# Designing a minibinder for ribosomal silencing factor RsfS

The target was bacterial ribosomal silencing factor RsfS.

Target sequence: MKRPPPQTARGLAQLCARIAWEKKADDIVVLHIGVIPNAPAEYFVIASCQTDTHLRAVAEAIEEATRQRGIRNPRREGWEAMQWVLLDYIDVVVHLFRPETRAYYRLERLWGDTPLLRLSEQSKRLYTVSASVPEQTSNAAGSLS

Starting binder sequence: MSSEELVEYFREFLETAKKTDEDPGLLVDIAYTVYQRIIAAGDEEALRELYELIREWFRYALRWLAEHQ

The predicted pose of the binder on its target:
């Protein structure tokens, strides 16, 4: 018997983020854009993929996982160029980017006033990160150039 | 500028870019500025209209990337 589908948009976003993480996508973030009135979706899932082949593999893995749970196939966009692929599940939209393209469009900045969530590796659940908390980007002690 | 004027401002830039086949990435800063101003104004109708234009901008960007890689 197949596992039941996620019952909420948050659960679907979490599933998509988990699959992206399992397939080694980088910089996975989830934006809760549904907090804005009349938002076009409840969640955006955004991740980076280093190559065209990797991006396709992540997108296909997400589609397979959702299909196995009885979720309708998403509308695909950007499939031809593999620079920015959009999987539109209506309440959840997955954005898979090559890193250069992600840096150019900077979608996170556009919705910087919405809650940002990350996937906890320990619990495999989404948790909210403060968008305005100044975090130290300190790698100096553990990093060699 | 009112929220309605900001929406029309973005629409005109987007339509011009589409007609002249301009790089949609050039609209990133305009989109950010318009969005921030409309959010600050609290104009829900204008925000709804802006999101429809942002969706059109994304669709244009995805087509652009396919045609210009």
């Amino acid at each position: 018997m197949k596992r039941p589908p996620p019952q909420t948009a948050r659960g679907l976003a979490q599933l998509c983020a988990r699959i992206a993480w399992e397939k080694k996508a980088d910089d996975i973030v989830v934006l809760h854009i549904g907090v804005i009135p009349n938002a076009p979706a409840e969640y955006f899932v955004i991740a980076s993929c280093q190559t065209d082949t990797h991006l396709r593999a992540v997108a296909e893995a997400i589609e397979e996982a959702t299909r196995q749970r009885g979720i309708r196939n998403p509308r695909r966009e950007g499939w031809e160029a593999m620079q920015w692929v959009l999987l539109d599940y209506i309440d959840v939209v997955v954005h898979l980017f090559r890193p250069e393209t992600r840096a150019y469009y900077r979608l996170e900045r556009l919705w910087g006033d919405t809650p940002l969530l990350r996937l906890s590796e320990q619990s495999k659940r989404l948790y909210t990160v403060s968008a305005s908390v100044p975090e130290q980007t300190s790698n100096a002690a553990g990093s060699l150039s | 500028m009112s929220s309605e004027e900001l929406v029309e401002y973005f629409r005109e830039f987007l339509e011009t870019a589409k007609k002249t086949d301009e790089d949609p990435g050039l609209l990133v800063d305009i989109a950010y500025t318009v969005y921030q101003r409309i959010i600050a104004a609290g104009d829900e109708e204008a925000l709804r209209e802006l999101y429809e234009l942002i969706r059109e901008w994304f669709r244009y960007a995805l087509r652009w990337l396919a045609e210009h890689q």

All complexes described here were computer models, and the binding outcomes were predicted from them rather than measured.

## 1. Y51R

In the starting design, the first parent, Y51 on the binder's third helix lay against target I36, A39, P40 and W111 and hydrogen-bonded to W111. Replacing it with arginine was expected to reduce affinity sharply.

R51 still touched W111, and it formed a hydrogen bond to the target's L110 backbone and a salt bridge with D113. However, it left I36, A39 and P40, and binder Y35 and L47 also lost I36. The new polar bonds probably could not make up for uncovering this nonpolar patch.

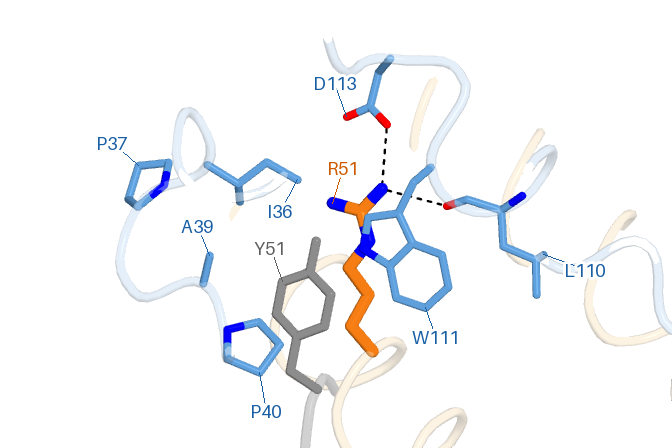
Y51R near target I36, A39, P40, L110, W111 and D113, with the old side chain in gray, the new one in orange and target residues in blue. Only one of the repeated predictions is pictured each time, with dashes for its possible hydrogen bonds; a bond that most other predictions lack is treated as absent in the text.

## 2. A61H

Binder A61, also on helix 3, rested against target W84 and Y105. Histidine here was expected to cause a large loss of affinity.

H61 touched the same aromatic residues, but binder W57 lost contact with Y105. A space suited to a methyl group may have been too tight for a polar ring.

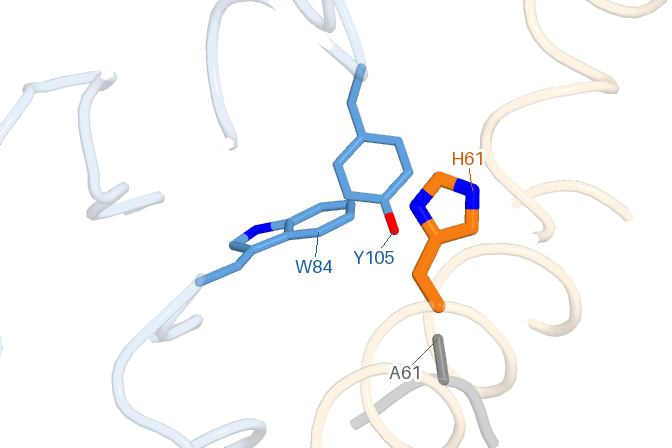
A61H beside target W84 and Y105.

## 3. A61Y

This variant replaced the same alanine, next to target W84 and Y105, with tyrosine. Affinity was again expected to fall steeply.

The model gave no reliable placement, so the tyrosine's contacts could not be read. Together with the histidine result, this suggested that aromatic neighbors do not necessarily leave room for another ring.

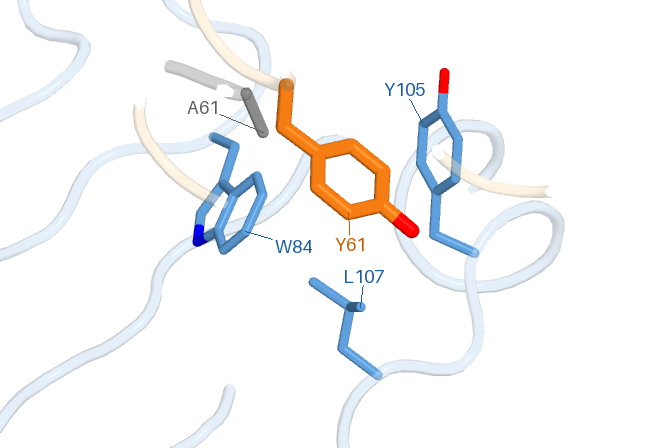
A61Y with target W84, Y105 and L107.

## 4. R48I

On helix 3, binder R48 leaned against N38 in a target loop. Substitution with isoleucine was expected to leave affinity about the same.

I48 kept that contact, although binder E44 lost a backbone hydrogen bond to N38, and binder L47 and Y51 lost target I36. The arginine's charge apparently mattered little, and the contacts did not explain why the nearby losses were tolerated.

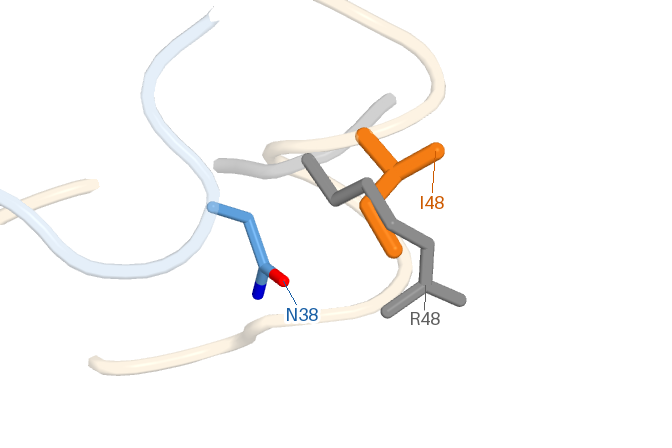
R48I next to target N38.

## 5. F58L

Binder F58, midway along helix 3, nestled among target W84, H95, L107 and W111. The leucine variant was expected to have far lower affinity.

L58 kept W84 and picked up L86, but no longer reached H95, L107 or W111. Binder A61 also lost target W84, while binder W57 gained it. Leucine is hydrophobic, but it probably lacked the size and flat shape needed to fill this pocket.

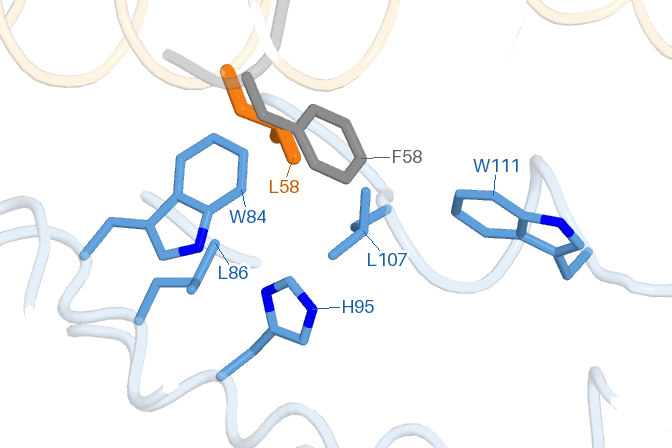
F58L among target W84, L86, H95, L107 and W111.

## 6. I54W

Binder I54, on helix 3, only grazed target L110 and W111. Enlarging it to tryptophan was expected to reduce affinity.

W54 made fuller contact with both, and binder W57 gained target L110, but binder Y35 lost target I36. The bulky ring may have displaced its neighbors, although the contacts alone did not clearly account for the decline.

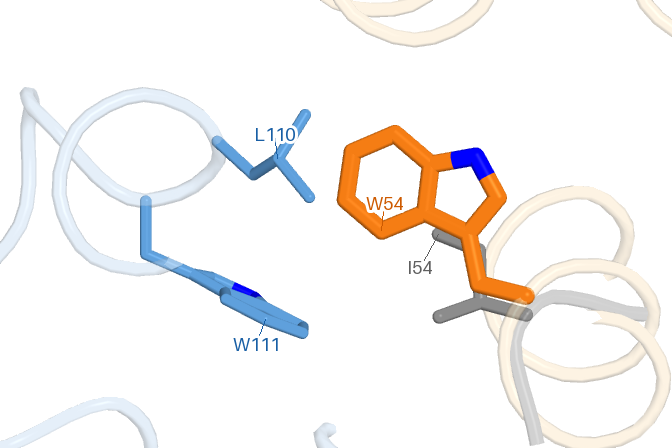
I54W facing target L110 and W111.

## 7. L65F

Near the end of helix 3, binder L65 sat against target Q83 and W84. Phenylalanine was expected to reduce affinity greatly.

The binding arrangement was too uncertain to assign new contacts. One possibility was that the rigid ring could not fit beside W84 as the smaller leucine had.

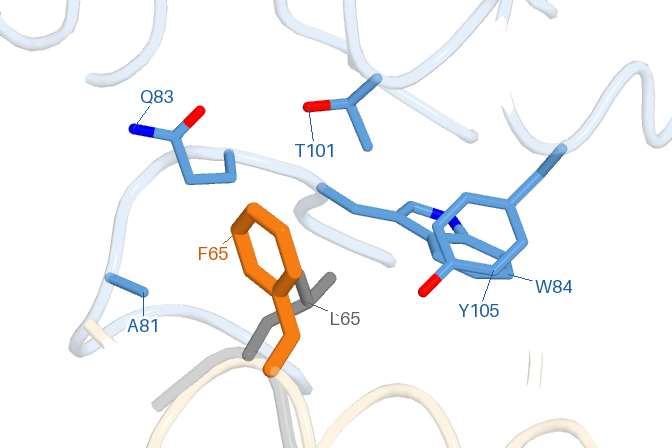
L65F with target A81, Q83, W84, T101 and Y105.

## 8. Y35R

Y35, on the binder's second helix, contacted target I36, L110 and W111. Arginine was expected to enhance affinity, and this variant became the parent.

R35 gave up I36 but stayed against L110 and W111, adding a hydrogen bond to the L110 backbone and a salt bridge with target D113. Binder Y51 lost its hydrogen bond to W111. Arginine had found the same polar partners from position 51, but reaching them from position 35 kept the Y51 ring on its nonpolar patch, which likely explained the opposite outcome.

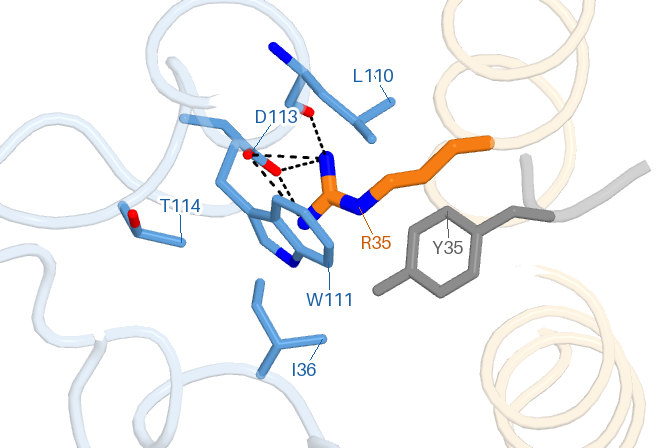
Y35R near target I36, L110, W111, D113 and T114.

## 9. R35L

The new parent's R35 touched target L110 and W111 and bonded to the L110 backbone and D113. Changing it to leucine was expected to reduce affinity.

L35 retained only nonpolar contact with L110. Binder Y51 recovered its hydrogen bond to W111, and binder W57 and F58 gained L110, but this was apparently not enough. Since neither tyrosine nor leucine matched arginine, its long reach and positive charge seemed to be the advantage. The parent kept R35.

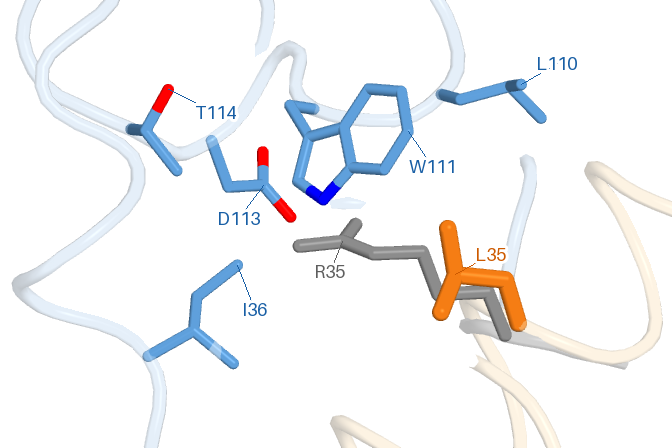
R35L near target I36, L110, W111, D113 and T114.

## 10. P24G

Binder P24, at the start of helix 2, made only glancing contact with target Y105. With glycine in its place, affinity was expected to decrease.

G24 was similarly peripheral. Hydrogen bonds appeared from binder D23 to target Y105 and from binder Q36 to target D113, while binder E44 lost target P37 and N38, and binder Y51 lost target A39. Proline restricts the backbone whereas glycine frees it, so the substitution may have loosened the helix and shifted distant contacts.

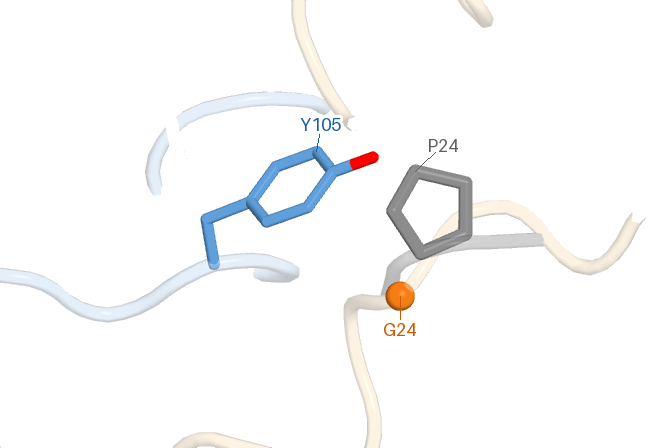
P24G beside target Y105.

## 11. R59Y

Binder R59, on helix 3, stood close to target R75, another positive residue. Tyrosine was expected to make little difference to affinity.

Y59 removed the pairing of like charges and lay against target R75 and E77. The repulsion may have been weak to begin with, perhaps screened by water or offset by nearby E77. The substitution was not kept.

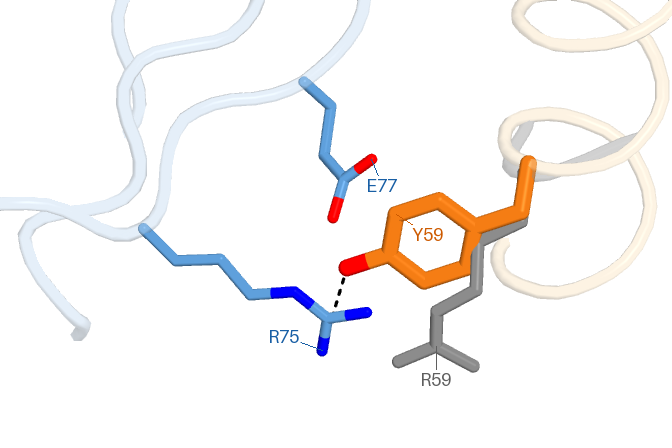
R59Y next to target R75 and E77.

## 12. F58Y

This substitution added a hydroxyl to binder F58, the ring enclosed by target W84, H95, L107 and W111. It was expected to reduce affinity severely.

Like leucine before it, Y58 touched W84 and L86 and lost H95, L107 and W111. Contacts around target Y105 also rearranged. The pocket probably had no room or bonding partner for the hydroxyl, so an aromatic ring alone was not sufficient.

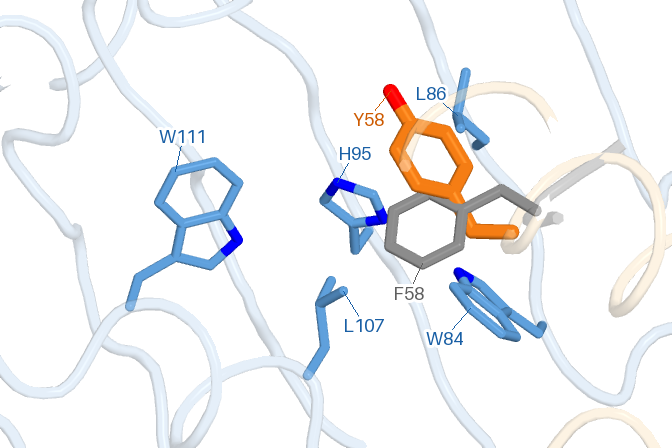
F58Y among target W84, L86, H95, L107 and W111.

## 13. A40E

Binder A40, on helix 2, had no persistent partner on the target. Affinity was expected to remain essentially unchanged with glutamate.

E40 found no lasting partner either. Its charge most likely faced solvent, and the parent kept alanine.

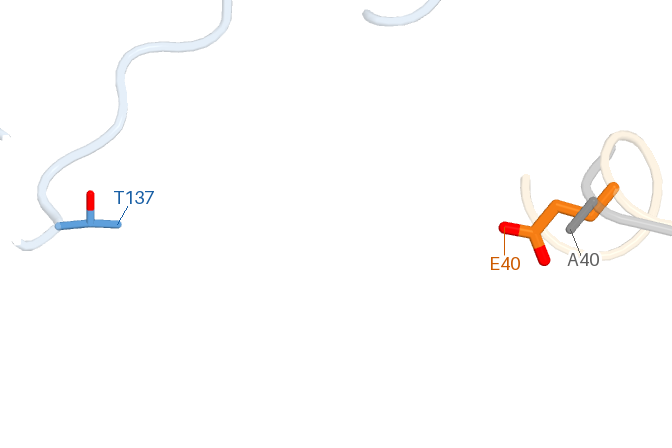
A40E shown with target T137.

## 14. V28W

On helix 2, binder V28 touched only target Y105. The tryptophan substitution was expected to enhance affinity, and it joined R35 in the parent.

W28 spread across target Y105, R106, R109 and L110 and hydrogen-bonded to the Y105 backbone. Binder W57 gained L110, while binder D29 lost salt bridges with R106 and R109. The broad indole ring, with its NH donor, probably contributed more than those charge pairs had. Unlike position 61, this site seemed to have space to fill.

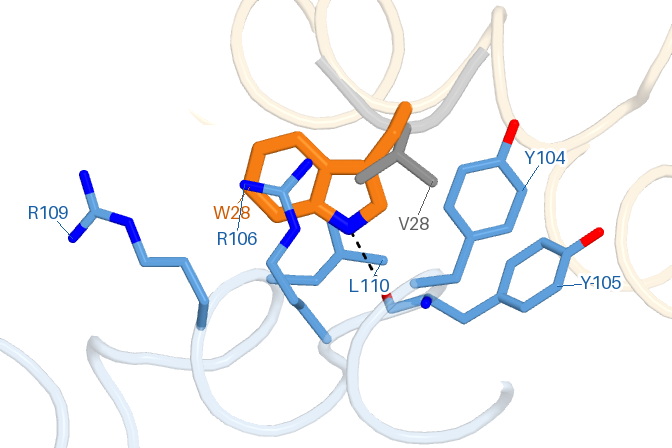
V28W alongside target Y104, Y105, R106, R109 and L110.

## 15. E44K

Binder E44, early in helix 3, touched target P37 and made a backbone hydrogen bond with N38. Reversing its charge with lysine was expected to have no appreciable effect on affinity.

K44 preserved both interactions, which suggested that neither depended on the charge at the side chain's tip. The parent retained E44.

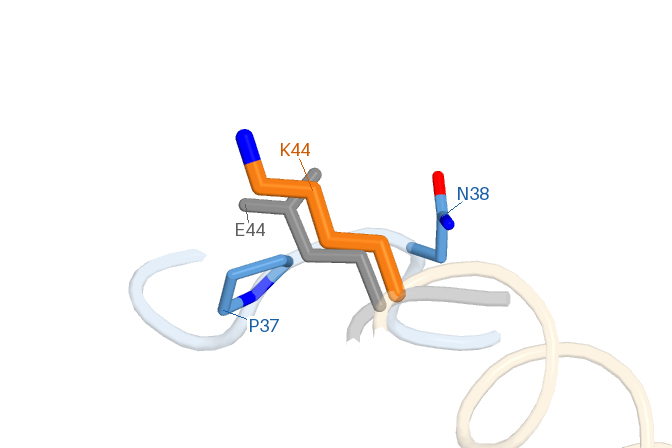
E44K beside target P37 and N38.

## 16. R48K

Here binder R48, still resting against target N38, was replaced with lysine. The expected affinity was about that of the parent, which kept arginine.

K48 maintained the contact. Arginine, isoleucine and lysine all served similarly, so the position probably needed little more than a side chain lying against the loop.

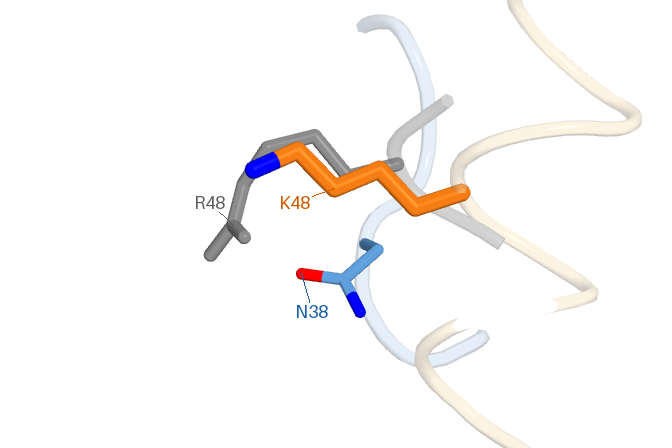
R48K next to target N38.

## 17. F58L

Leucine was substituted for binder F58 again, now in the parent carrying W28 and R35, where the ring still contacted target W84, H95, L107 and W111. A large drop in affinity was expected.

L58 touched only W84. Binder I39 and L47 lost target I36, and binder R55 lost its salt bridge with target D88. The gains on helix 2 apparently could not compensate for an underfilled pocket.

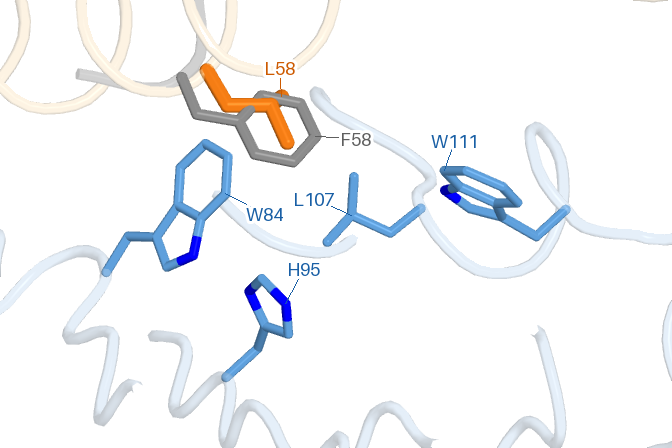
F58L among target W84, H95, L107 and W111.

## What the predictions favored

The best design was variant 14, which carried V28W and Y35R. Its interface was modeled with confidence, and it was expected to have much higher affinity than the starting design.

Final binder sequence: MSSEELVEYFREFLETAKKTDEDPGLLWDIAYTVRQRIIAAGDEEALRELYELIREWFRYALRWLAEHQ

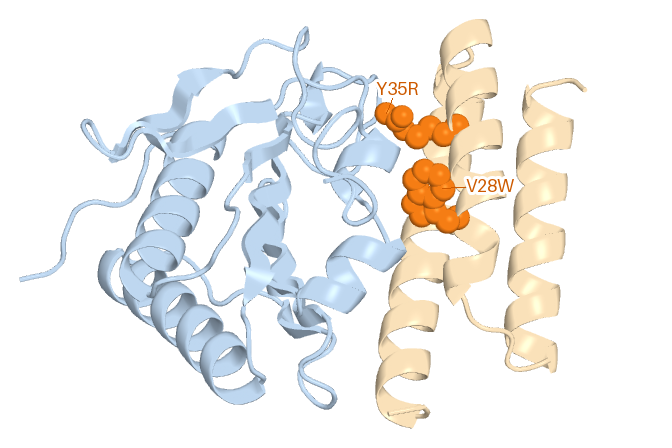
The final complex, with the target in pale blue, the binder in pale orange and the side chains changed by V28W and Y35R as orange spheres.

On binder helix 3, the predictions favored a close hydrophobic fit. Position 58 called for phenylalanine among target W84, H95, L107 and W111, and position 51 for tyrosine over target I36, A39, P40 and W111. Beside target W84, the small A61 and aliphatic L65 were preferred to the rings tried there.

On helix 2, the predictions favored side chains that combined packing with a hydrogen bond to the target's backbone. Tryptophan at 28 covered target Y105, R106, R109 and L110, while arginine at 35 bonded to L110 and paired with target D113. Binder positions 40, 44, 48 and 59 tolerated the substitutions tried but offered no predicted gain.

The changes to avoid, by these predictions, were shrinking F58 or adding a hydroxyl to it, trading the Y51 ring for arginine, adding bulk at 54, 61 or 65, replacing R35 with leucine, and exchanging P24 for glycine.